# Editing a minibinder against a TonB C-terminal domain

The binder covers a surface where a strand runs through a short loop into a helix. That surface belongs to a TonB C-terminal domain-containing protein from Acidipila sp. EB88, and the binder is a helical minibinder of 94 residues. Every structure and binding effect described here is computed, not measured.

Target sequence: MQLEQSNTAATPAPLLAVEVLSDTQGLDFNPYMKSLTTSLKPTWQDTLAKAAIPLPDFTGTAVGIRFTVKHDGSVDRLRITSPSGSVAFDRAAWNALLQSAPMPPLPAAFTAAGLELQIRFTAAARSAGSR

Starting binder: SKLDELFKEYSKIKNYFYDKLTEIMKNNGDLDDDELEKKVKKYQKEFIEKNIDLFKKYGIDTSELEKLKSVNSKSFSKFRRKVRDILEELLKNQ

In the starting model, the binder's first helix lies along target Arg79 to Pro83 and reaches Trp94. The following loop and second helix meet Val87, Ala88 and Arg91 on the target helix, while the fourth helix meets Pro83 and Ser84. All edits are in the binder, and each design is built on the best design so far.

## K26Q and N28H

Binder Lys26 rests against target Trp94, and Asn28 only grazes target Arg91. When it comes to K26Q and N28H, predicted binding stays about where it was. Gln26 still lies against the tryptophan, while His28 has no lasting contact. The lysine's charge appears dispensable.

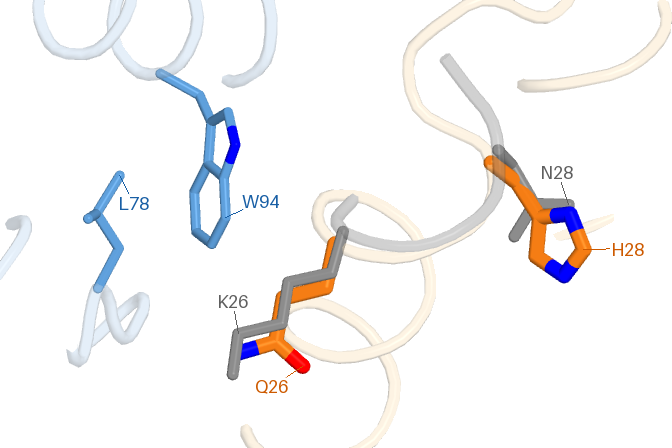
K26Q and N28H near target Leu78 and Trp94, with old side chains gray, new ones orange and target residues blue. The close-ups each come from a single predicted structure, whose polar contacts are dashed; the description keeps to bonds found in a majority of the models.

## D32N and E37L

Binder Asp32 brushes target Arg91, and Glu37 lies against target Val87. With D32N and E37L, the best design so far is roughly matched in predicted binding. Asn32 hydrogen-bonds to Arg91 through its backbone, and Leu37 keeps the Val87 contact. Glutamate's carbon stem may already supply what this valine needs.

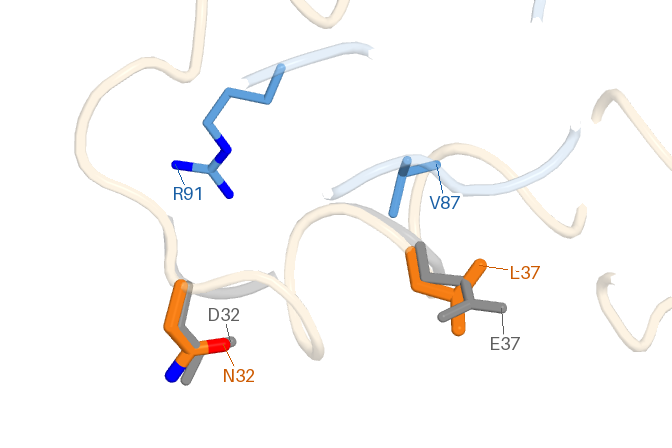
D32N and E37L with target Val87 and Arg91.

## K26S and L31K

Binder Lys26 contacts target Trp94, and the backbone of Leu31 hydrogen-bonds to target Arg91. K26S with L31K gives a poorer predicted binder. Lys31 preserves the backbone bond, but Ser26 hardly reaches Trp94. Lost cover on the ring is a plausible cause, though the edits are not tested separately.

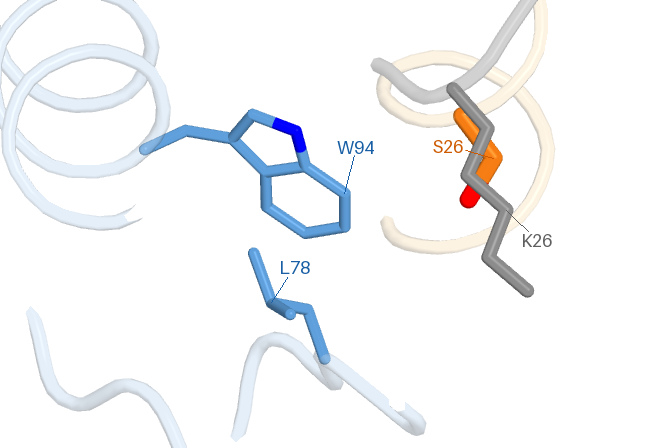
K26S beside target Leu78 and Trp94.

## L21D and L36M

Binder Leu21 sits against target Pro83, and Leu36 against target Val87 and Arg91. Together, L21D and L36M are predicted to hurt binding badly. No reliable bound arrangement emerges, so the new contacts are unknown. Aspartate may be costly to bury beside proline, and methionine may fit differently from leucine.

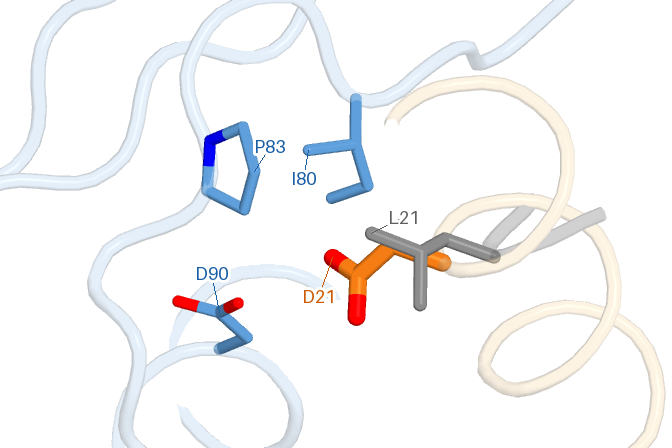
L21D with target Ile80, Pro83 and Asp90.

## L36S and K74G

Binder Leu36 covers target Val87 and Arg91, while Lys74 skims target Asp57. With L36S and K74G, predicted binding gets much worse, and the binder cannot be placed with confidence. Serine gives up nonpolar surface and glycine tends to loosen helices, so either could be responsible.

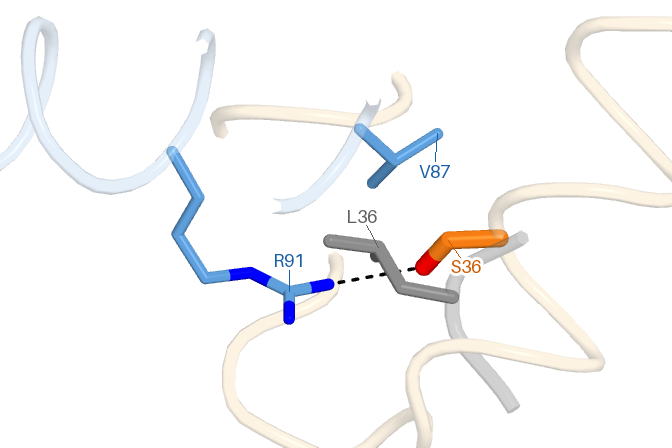
L36S beside target Val87 and Arg91.

## M25E and D33W

Binder Met25 nestles among target Ile80, Asp90, Arg91 and Trp94. Binder Asp33 touches target Ala88 and forms a salt bridge with Arg91. Against M25E and D33W, the best design so far remains by far the better predicted binder. The variant's placement is uncertain. Glutamate would bring negative charge into a largely nonpolar hollow near Asp90, and tryptophan cannot make the salt bridge.

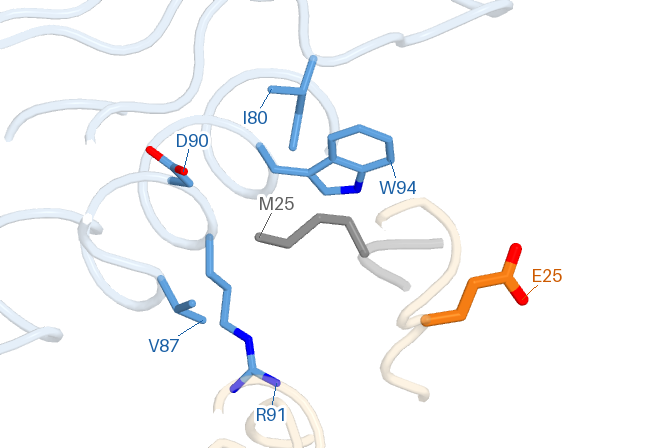
M25E, with the variant laid onto the earlier design's pose, among target Ile80, Val87, Asp90, Arg91 and Trp94.

## Y18F and L21R

Binder Tyr18 lies on target Thr81 and Pro83, and Leu21 shares the proline. Y18F with L21R makes a much poorer predicted binder, with no dependable pose. Phenylalanine removes only a hydroxyl, so suspicion falls on arginine. Both charged replacements at 21 now accompany large losses, although neither is isolated.

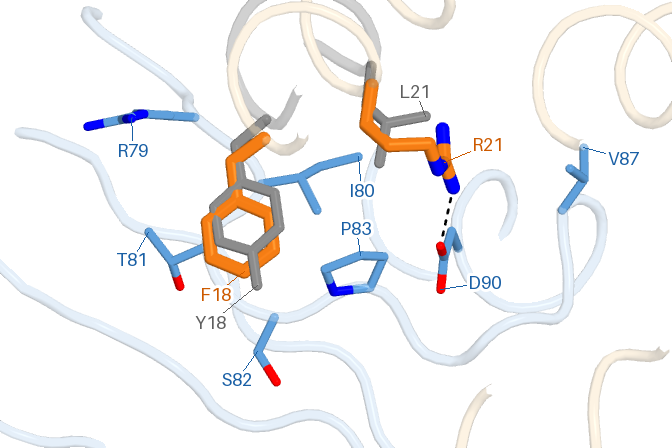
Y18F and L21R with target Arg79 through Pro83, Val87 and Asp90.

## T22R and R80V

Binder Thr22 leans on target Arg79 and hydrogen-bonds to the backbone of target Ile80. Binder Arg80 lies against target Pro83 and bonds to its backbone. In the model, T22R and R80V seem to hurt binding severely, leaving no trustworthy complex. Arginine at 22 could crowd the strand and repel Arg79, while valine at 80 may fall short of the proline.

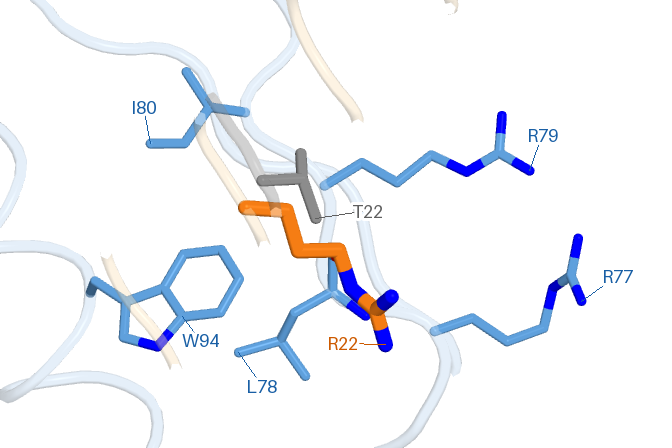
T22R with target Arg77, Leu78, Arg79, Ile80 and Trp94.

## G29Q and S77L

Binder Gly29 lightly touches target Arg91, and Ser77 hydrogen-bonds to the backbone of target Ser84. Predicted binding holds about steady with G29Q and S77L. Gln29 bonds to Arg91 through its backbone, while Leu77 merely brushes target Thr61 and Ser84. The serine's bond may matter little, or the new bond may offset its loss.

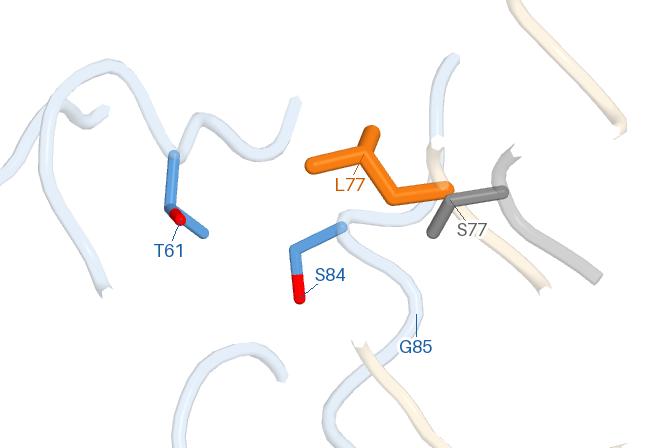
S77L near target Thr61, Ser84 and Gly85.

## L36V and R80L

Binder Leu36 contacts target Val87 and Arg91, and binder Arg80 both covers and hydrogen-bonds to target Pro83. With L36V and R80L, the best design so far is outperformed by a wide margin in predicted binding. Both edits are carried forward.

Val36 rests on Arg91, and Leu80 stays on Pro83 without the hydrogen bond. Binder Asn28 now packs against Arg91, and Ser77 shifts its backbone partner from target Ser84 to Gly85, which it also lies against. Leucine may suit the proline ring by offering more reach than valine and no charge. Valine at 36, more compact than leucine or methionine and more nonpolar than serine, may let the helices settle closer. Neither edit can take the credit alone.

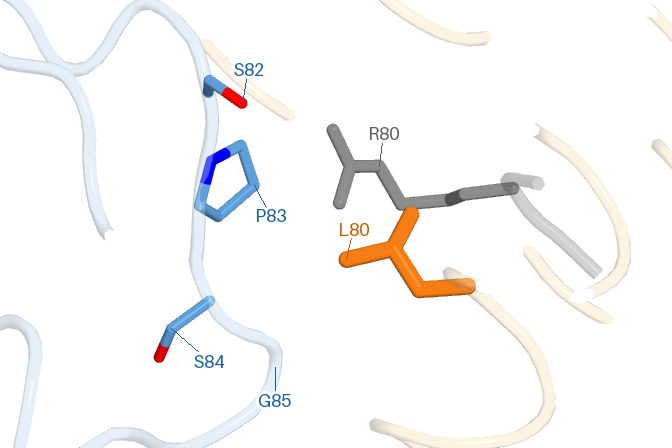
R80L with target Ser82, Pro83, Ser84 and Gly85.

## M25I and K26E

Binder Met25 contacts target Ile80, Asp90, Arg91 and Trp94, and its backbone now also bonds to Trp94. Binder Lys26 lies on the same ring. M25I with K26E yields a better predicted binder, and both edits are carried forward.

Ile25 keeps Ile80, Arg91 and Trp94 but loses Asp90 and the backbone bond, while Glu26 stays on Trp94. Binder Leu21 gains target Ile80, Asp33 settles against Ala88, and Asn28 stops packing on Arg91. Isoleucine may fill the hollow more neatly, and glutamate may complement this arginine-rich surface, but their shares are unresolved.

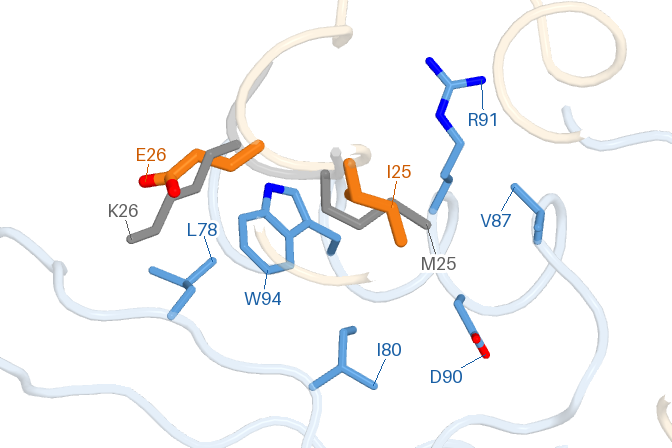
M25I and K26E with target Leu78, Ile80, Val87, Asp90, Arg91 and Trp94.

## I25F and S77F

Binder Ile25 sits among target Ile80, Arg91 and Trp94, while Ser77 now only skims target Ser84, Gly85 and Ser86. I25F and S77F seem not to matter much for predicted binding. Phe25 additionally reaches Val87 and Asp90, and Phe77 lies on Ser84 and Gly85. The hollow apparently accepts a ring, but the wider contact brings no evident benefit.

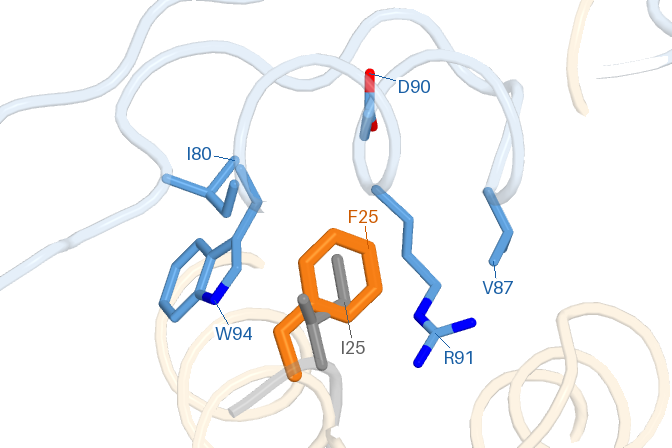
I25F among target Ile80, Val87, Asp90, Arg91 and Trp94.

## D32P and V40I

Binder Asp32 grazes target Arg91, and Val40 meets target Val87. With D32P and V40I, predicted binding is essentially unchanged. Pro32 remains peripheral, and Ile40 keeps the Val87 contact, suggesting that either branched side chain serves there.

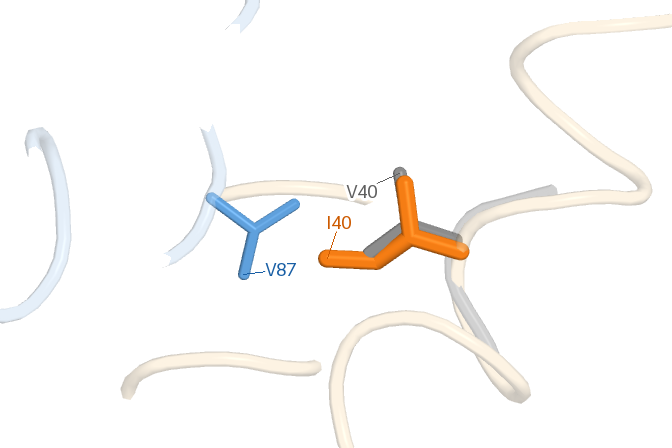
V40I beside target Val87.

## L31K and S77G

Binder Leu31 bonds to target Arg91 through its backbone, and Ser77 brushes the target loop at Ser84 to Ser86. L31K and S77G roughly match the best design so far in predicted binding. Lys31 keeps the backbone bond, and Gly77 stays in faint contact with Ser84 and Gly85. This tolerance of L31K points toward K26S as the cause of the earlier loss, though the surrounding binder has since changed.

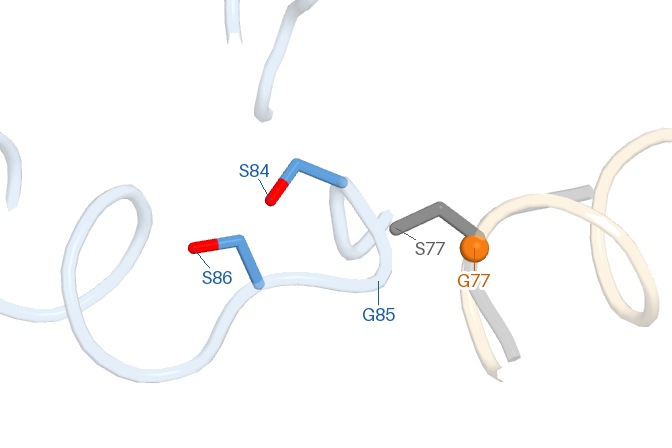
S77G near target Ser84, Gly85 and Ser86.

## I25R and N28L

Binder Ile25 contacts target Ile80, Arg91 and Trp94, and the backbone of Asn28 bonds to Arg91. I25R with N28L produces a far poorer predicted binder, and the pose changes. Arg25 forms a salt bridge with target Asp90 and lies against Ile80, Pro83 and Val87. Leu28 keeps the backbone bond and covers Arg91 and Trp94. The salt bridge may not repay the loss of nonpolar filling, a reading consistent with the earlier glutamate at 25.

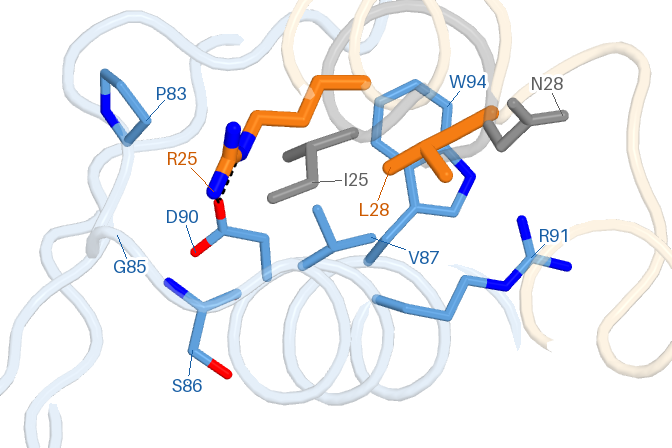
I25R and N28L, with the old binder laid onto the new pose, near target Pro83, Gly85, Ser86, Val87, Asp90, Arg91 and Trp94.

## D19E and L21V

Binder Asp19 forms a salt bridge with target Arg79, and Leu21 spans target Ile80 and Pro83. In the model, D19E and L21V seem to hurt binding. Glu19 holds no consistent contact, and Val21 keeps only Ile80, although binder Ser73 gains target Ser86. Both edits preserve chemistry but alter length, so reach probably matters at one or both positions.

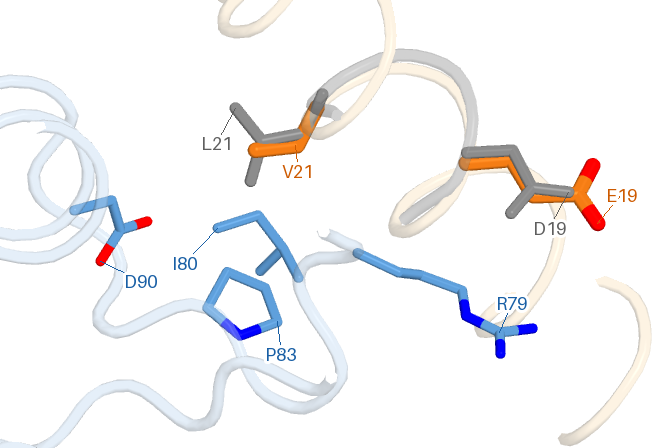
D19E and L21V with target Arg79, Ile80, Pro83 and Asp90.

## The resulting design and what the target wants

The best design overall carries M25I, K26E, L36V and R80L. Its predicted binding is far better than that of the start, and its interface is modelled with confidence.

Final binder: SKLDELFKEYSKIKNYFYDKLTEIIENNGDLDDDEVEKKVKKYQKEFIEKNIDLFKKYGIDTSELEKLKSVNSKSFSKFLRKVRDILEELLKNQ

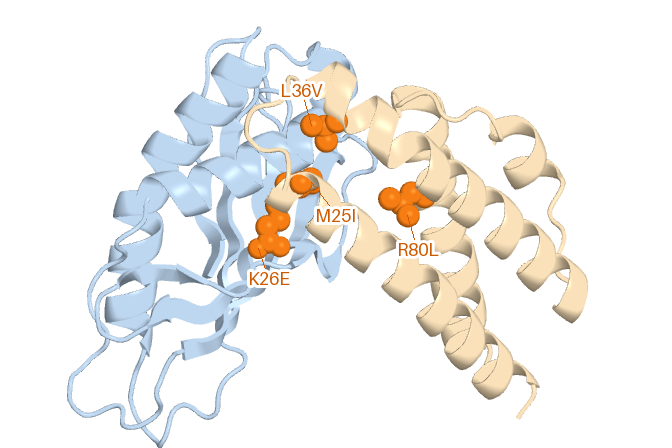
The whole final complex, with the target pale blue, the binder pale orange and side chains that differ from the start as orange spheres.

The predictions favor nonpolar side chains of suitable size at the center: leucine at binder position 21 across target Ile80 and Pro83, isoleucine or phenylalanine at 25 between Ile80, Arg91 and Trp94, valine at 36 against Val87 and Arg91, and leucine at 80 on Pro83. Position 26 appears to want enough length to lie on Trp94, as glutamate, glutamine and lysine do.

Around this center, the models favor keeping binder Asp19 paired with target Arg79, Asp33 with Arg91, Thr22 bonded to the Ile80 backbone, and Tyr18 over Thr81 and Pro83. Binder residues 28, 29 and 31 hold Arg91 through their backbones, which may explain the loop's tolerance of different side chains. Binder positions 32, 37, 40 and 77 also accept the replacements tried.

Because every edit comes paired with another, these preferences remain inferences. The predictions argue against charge at 21 or 25, arginine at 22, serine at 26, serine or methionine at 36, and giving up either salt bridge.